Our target is a lipoprotein from Geoalkalibacter, and here is its sequence: MKKSCLLLVLAFFTLSLACTERQDVAPEQVLEETENIRQVAMFEDQQGSRIVAFEFAPGVSAEKIRDHAESLRHVEGRLLGAYFFEEGSRSIPPNILRRSLAIMNAVDLLYDTPEVDKWHFAFMRPFAGESRFVDCVENPQDALCRKGD

The binder we start from is a helical miniprotein of 94 residues: QLGGFTKEDVKTQLKFFKKYYGGRVDKEVYDVGAELLKELIEAMEKGKLTEEKAEKLFDKAFKKLDKLEDSNDPDDVDLVRKMIEQGKKLVLGQ

The two are predicted to dock like this:
Amino acid sequence: MKKSCLLLVLAFFTLSLACTERQDVAPEQVLEETENIRQVAMFEDQQGSRIVAFEFAPGVSAEKIRDHAESLRHVEGRLLGAYFFEEGSRSIPPNILRRSLAIMNAVDLLYDTPEVDKWHFAFMRPFAGESRFVDCVENPQDALCRKGD
Amino acid sequence: QLGGFTKEDVKTQLKFFKKYYGGRVDKEVYDVGAELLKELIEAMEKGKLTEEKAEKLFDKAFKKLDKLEDSNDPDDVDLVRKMIEQGKKLVLGQ
């Protein structure tokens, strides 16, 4: 009887370790990658709005980038911003985005951090209005693009 | 706060509306959308945004857009009308 109670405690403890393992994987489970489009930074607020940064390999078409952006997880009625950098660009450091307290802090860091290069594509799903995908090389003055001035 | 849509959410929408539509749609049409968002923020800041007040603000915005249809780019009017319709659903939890 006492030995059986000890075994039940060990089984319960191992179940807790399995739950811990899932918790350790949860940050990587948020990754929305393909073989040629790698997620490099993300911030999500408590209401489900989020900003995500990707790097894409040379030769990936704008159509594939758009399809990736449009397939991203999104919470109905919440903002989604996705920013796509060419591979080798200096994208925003992941720890800076993760430590943001509000969605606009994360956006401001993307626009205002001198070490961040210009992104090639941007996708915005606003709180209200149509979603929009922009090629920032073709449309460098677009408000969704980082200006070069 | 209505429908889970906070004052901070409306401020964020206004910031993106200015970035996204400022100078890209006819000014009169832009001003309707921007004024609505500012009025919602003001009512939320005063703690006075009720369902009835929100409906009146949205109705005022729609009436202004209807008056602009014949003197402005119809695509611009439609774009802002659709944004306001979606915003109404979010604010009123519909």

The site on the target has plenty of nonpolar surface: I103, M104, V107 and Y111 in helix, M124 on a strand, and L79 and L144 in loops. Another loop runs from P126 through F127, A128 and G129 to E130. The site also carries charges, including D45, R78, D108, R132 and D142.

Every structure here is computed, and so is every verdict on whether a substitution helps, hurts or leaves binding alone; nothing is measured. We compare each mutant with the best design so far, which I'll call the template.

Let's begin in the binder's fourth helix with Q86E, which ranks lower than the starting design. A neutral amide becomes a negative charge. Neither design can be placed reliably on the target, so I have no contact to blame.

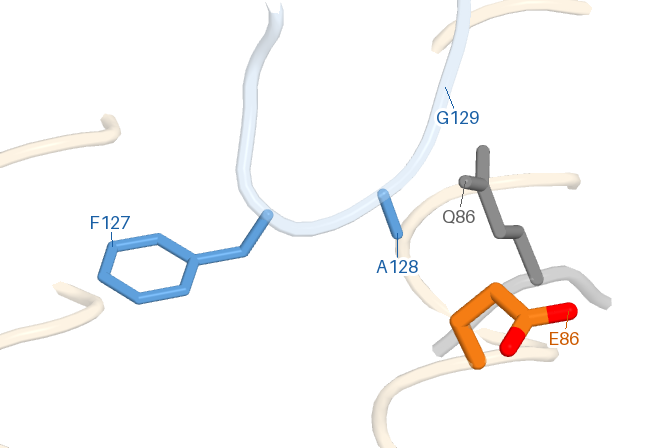
Binder substitution Q86E beside target F127, A128 and G129, with the old side chain in gray, the new one in orange and target residues in blue. Only one of the repeated predictions is pictured each time, with dashes for its possible hydrogen bonds; only those that persist from model to model count as bonds in the text.

D9R, in the binder's first helix, is predicted to weaken binding. It reverses a charge and lengthens the side chain, but with the docking uncertain before and after, we can't say which matters.

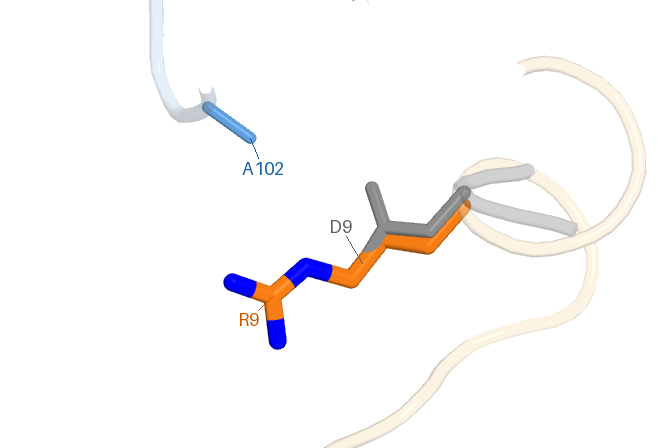
D9R near target A102, with the old binder laid onto the new pose.

Further along that helix, K15I gives a poorer predicted binder. A flexible, positive lysine becomes a branched hydrocarbon, and again there is no trustworthy complex to interpret.

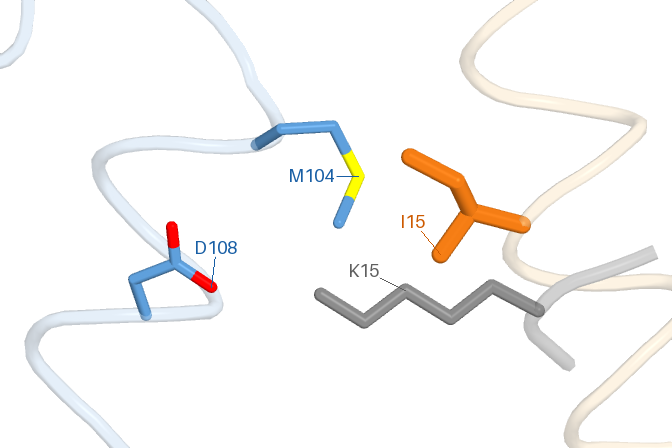
K15I with target M104 and D108.

F5V, in a binder loop, ranks worse. An aromatic ring gives way to a much smaller side chain, and the binder's position remains unresolved. The starting design is still our template.

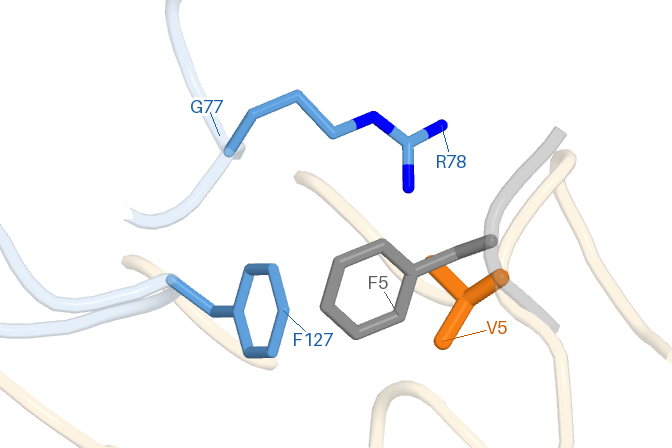
F5V with target G77, R78 and F127.

Back in the fourth helix, G87L is predicted to strengthen binding greatly. We now have a credible docked structure, although the new leucine only grazes target A128. So light a contact hardly explains so large a gain. Leucine favors a helix much more than glycine does, so it may steady this helix and position its neighbors. We carry G87L forward in the template.

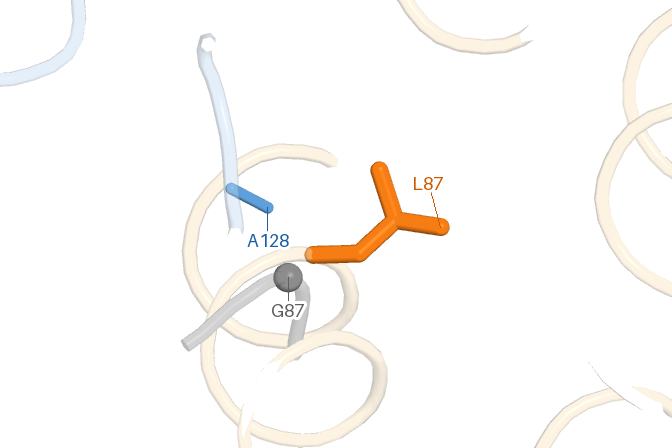
G87L with target A128.

One turn away, M83E ranks far lower. The template's methionine rests against target A128 and G129, whereas the glutamate mutant has no dependable placement. That stretch of the target offers no positive side chain, so a plausible reading is that it accepts a nonpolar neighbor much more readily than a carboxylate.

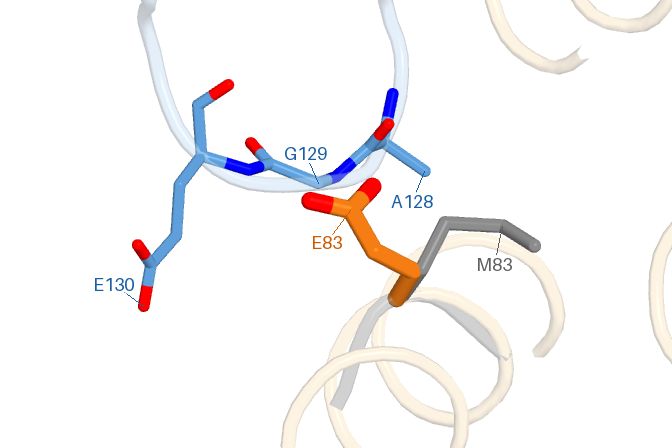
M83E laid onto the template's pose, with target A128, G129 and E130.

In the first helix, F16S is predicted to weaken binding sharply. The template's phenylalanine sits against target L79, V107 and M124, so a single ring reaches a loop, a helix and a strand. With serine, no convincing complex emerges. A small, polar side chain presumably leaves that hydrophobic patch uncovered, and we keep F16.

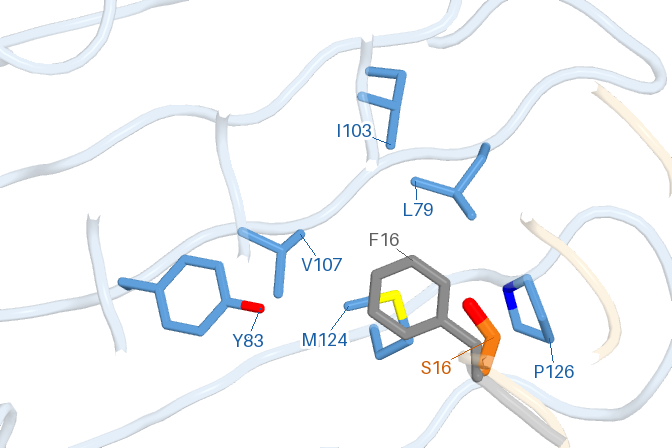
F16S laid onto the template's pose, with target L79, Y83, I103, V107, M124 and P126.

Q86Y, in the fourth helix, makes a much poorer predicted binder. In the template, Q86 lies against target A128 and hydrogen bonds to the backbone of G129. With tyrosine, the docking becomes uncertain. The bulky ring probably cannot reproduce the way a slim amide reaches that backbone. Glutamate, nearly the same shape as glutamine, also ranks lower in the starting design, so the amide's chemistry may count as well as its size.

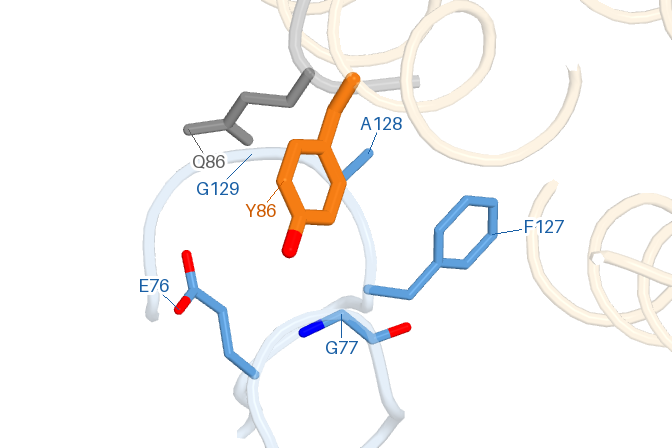
Q86Y with target E76, G77, F127, A128 and G129.

Q13S, in the first helix, ranks far worse. The glutamine hydrogen bonds to the backbone of target F127 and A128 and nestles against both residues. Serine only brushes F127, and the binder's D9 loses its own contact with that residue. Both side chains are polar, so the likely problem is reach: serine seems too short to make the same hydrogen bonds.

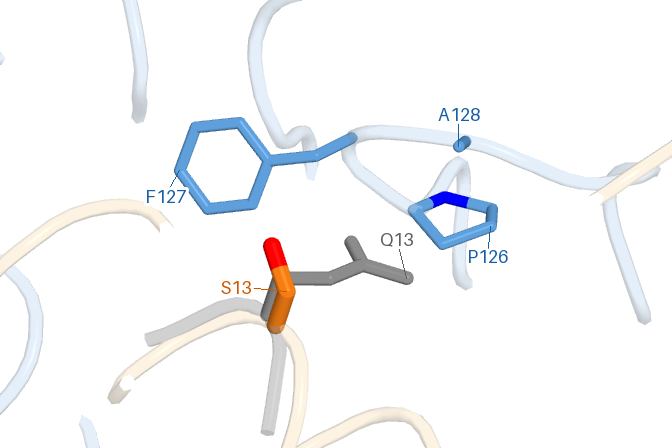
Q13S with target P126, F127 and A128.

A turn earlier, D9S is predicted to weaken binding considerably. We can now see what the aspartate does in the template: it forms a salt bridge with target R78 and leans on F127, although it also sits near the negative D45. The serine mutant cannot be docked with any certainty. I'd infer that the salt bridge is worth more than the repulsion costs, which would also fit the earlier result with arginine.

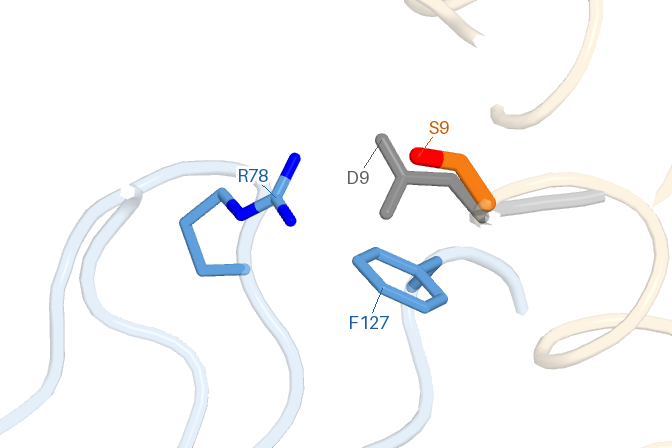
D9S laid onto the template's pose, with target R78 and F127.

Further down the same helix, Y20F ranks far higher. The tyrosine hydrogen bonds to the backbone of target E130 and lies against S131 and R132. Phenylalanine gives up that bond, keeps the contact with R132 and settles against M124, P126 and L144. Elsewhere, the binder's K11 picks up a contact with target M104. Removing the hydroxyl apparently lets the ring occupy a more hydrophobic spot, so a hydrogen bond can be worth trading for nonpolar packing. Y20F joins G87L in the template.

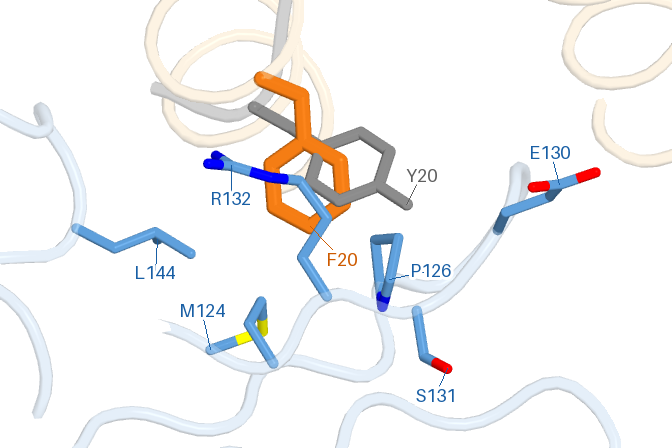
Y20F with target M124, P126, E130, S131, R132 and L144.

L79K, in the binder's fourth helix, leaves predicted binding about the same. Leucine and lysine each make only glancing contact with target E130, and the new positive charge forms no salt bridge with it. The binder's T12 also loses its contact with target I103, at no evident net cost. This looks like a tolerant position on the rim of the interface, and the template keeps its leucine.

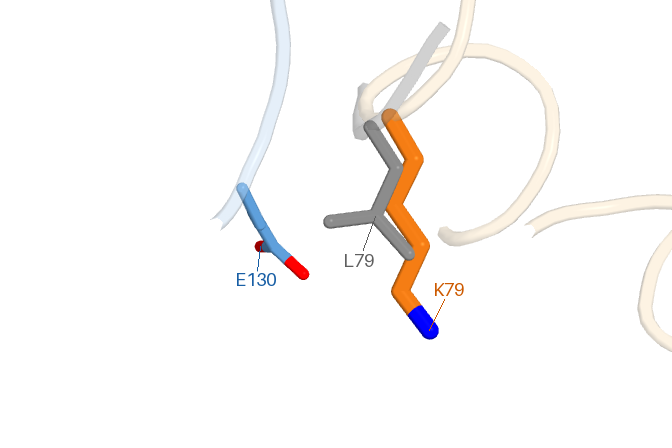
Binder L79K with target E130.

Returning to the loop, F5E gives a far poorer predicted binder. The phenylalanine rests on target F127, while glutamate finds no lasting contact, and the whole binder shifts. Binder K15, F16 and K19 gain contacts with target M104, P126 and V107, respectively, and binder D9 moves away from target D45. Meanwhile, binder K11 and T12 let go of target M104 and I103. The contact between the two phenylalanines may help hold the binder in register, and the new contacts evidently don't make up for what is lost.

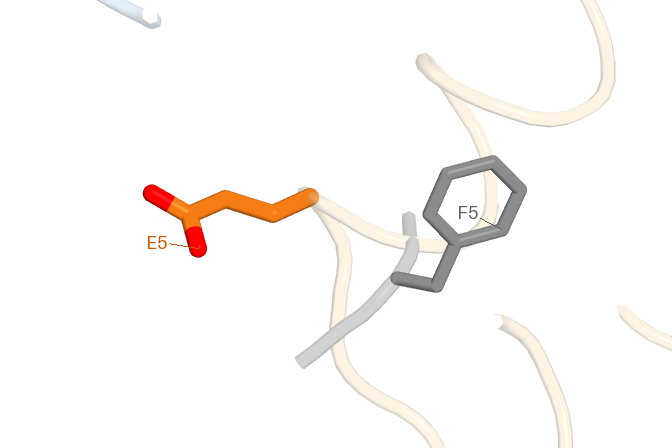
F5E with the old binder laid onto the new pose, where no target residue is close enough to be drawn.

K11N, in the first helix, ranks much lower. The lysine lies against target M104, probably using the hydrocarbon part of its long side chain, whereas the shorter asparagine has no consistent partner. The binder shifts again, with the same gains at K15, F16 and K19, and D9 again leaves target D45. Binder T12 comes off target I103, and binder Q13 loses its hydrogen bond to the backbone of target F127. Part of the cost may therefore arise away from the substitution itself.

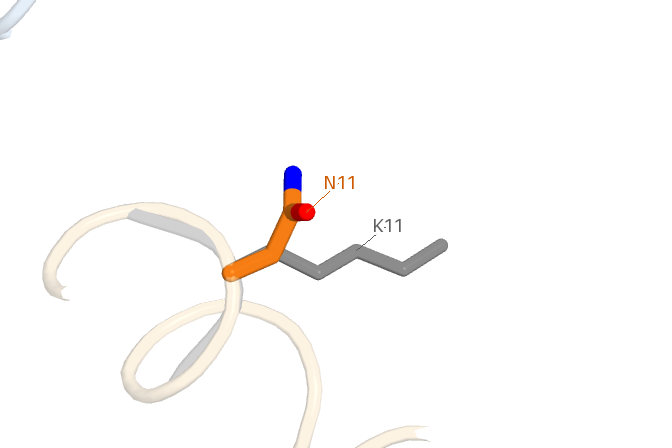
K11N with the old binder laid onto the new pose and no target residue near enough to appear.

At position 20 again, F20L is predicted to strengthen binding. Leucine touches the same target residues as phenylalanine, namely M124, P126, R132 and L144, so the contacts alone don't explain the gain. Perhaps the smaller, branched side chain fits more comfortably among them. Leucine over phenylalanine over tyrosine is the order we might expect for a nonpolar spot with limited room. The template now carries L20.

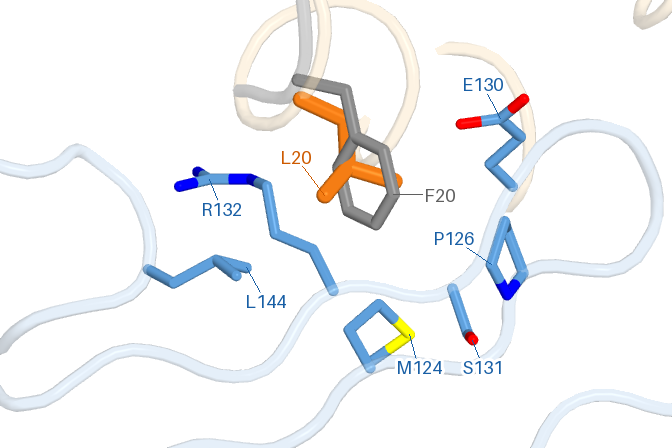
F20L with target M124, P126, E130, S131, R132 and L144.

F5V, this time made in the current template, ranks far worse. Valine still contacts target F127, as phenylalanine does, so simply touching that residue is not enough. A broad aromatic ring likely covers it better, a reading that also accounts for the result with glutamate.

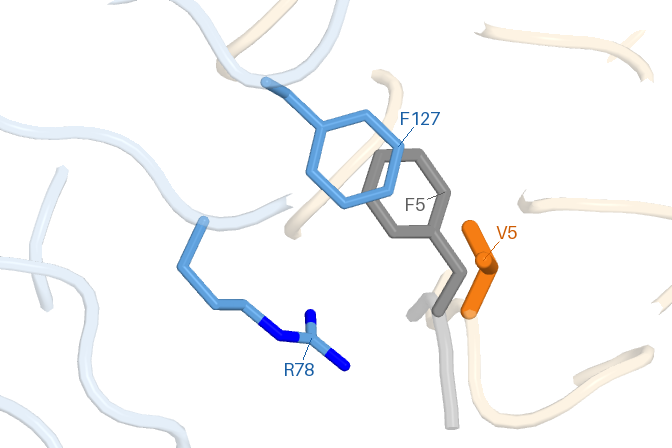
F5V with target R78 and F127.

D9F, in the first helix, is a much poorer predicted binder. It removes the charge that pairs with target R78 and sits near D45. You might expect a ring to suit the neighboring target F127, but the mutant has no reliable placement. Arginine, serine and phenylalanine all rank below aspartate here, which suggests that the negative charge is what matters.

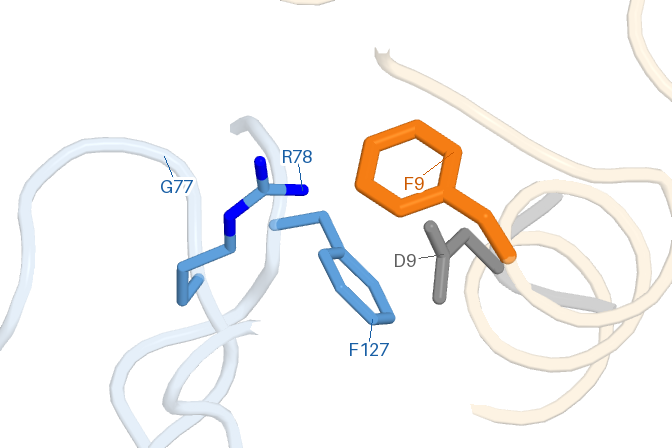
D9F with target G77, R78 and F127.

Our best design, then, differs from the start by Y20L and G87L. It ranks far higher than the starting design, and its interface is predicted with confidence. Here is its sequence: QLGGFTKEDVKTQLKFFKKLYGGRVDKEVYDVGAELLKELIEAMEKGKLTEEKAEKLFDKAFKKLDKLEDSNDPDDVDLVRKMIEQLKKLVLGQ

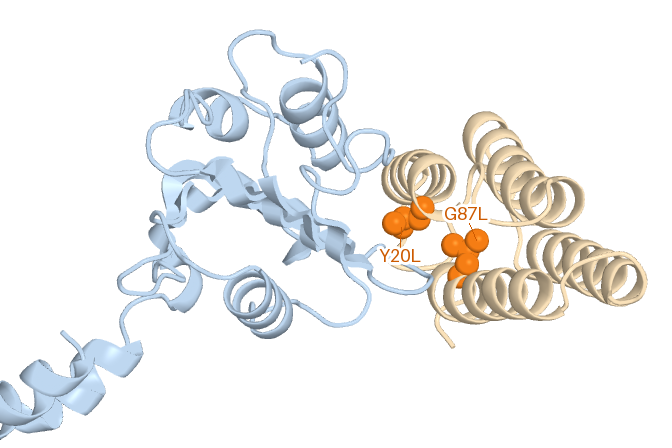
The whole final complex, with the target in pale blue, the binder in pale orange and the side chains of Y20L and G87L as orange spheres.

So what does this target want from a binder? In the modelled complex, the binder's first helix carries most of the interface. The predictions favor a large hydrophobic side chain at 16, against target L79, V107, M124 and L144, and a compact nonpolar one at 20, against target M124, P126, R132 and L144. They also favor aspartate at 9 for target R78, lysine at 11 for target M104, and glutamine at 13 for the backbone of target F127 and A128.

Around that same target loop, the favored binder residues are an aromatic F5, a nonpolar M83 and the amide of Q86, with leucine over glycine at 87. Binder K15 and R24 add salt bridges to target D108 and D142, and binder T12, K19 and L90 add packing, though these mutants say little about what else would fit there.

The predictions argue against shortening the side chains at 5, 11, 13 and 16, putting a carboxylate at 5, 83 or 86, placing tyrosine at 20 or 86, and giving up the negative charge at 9.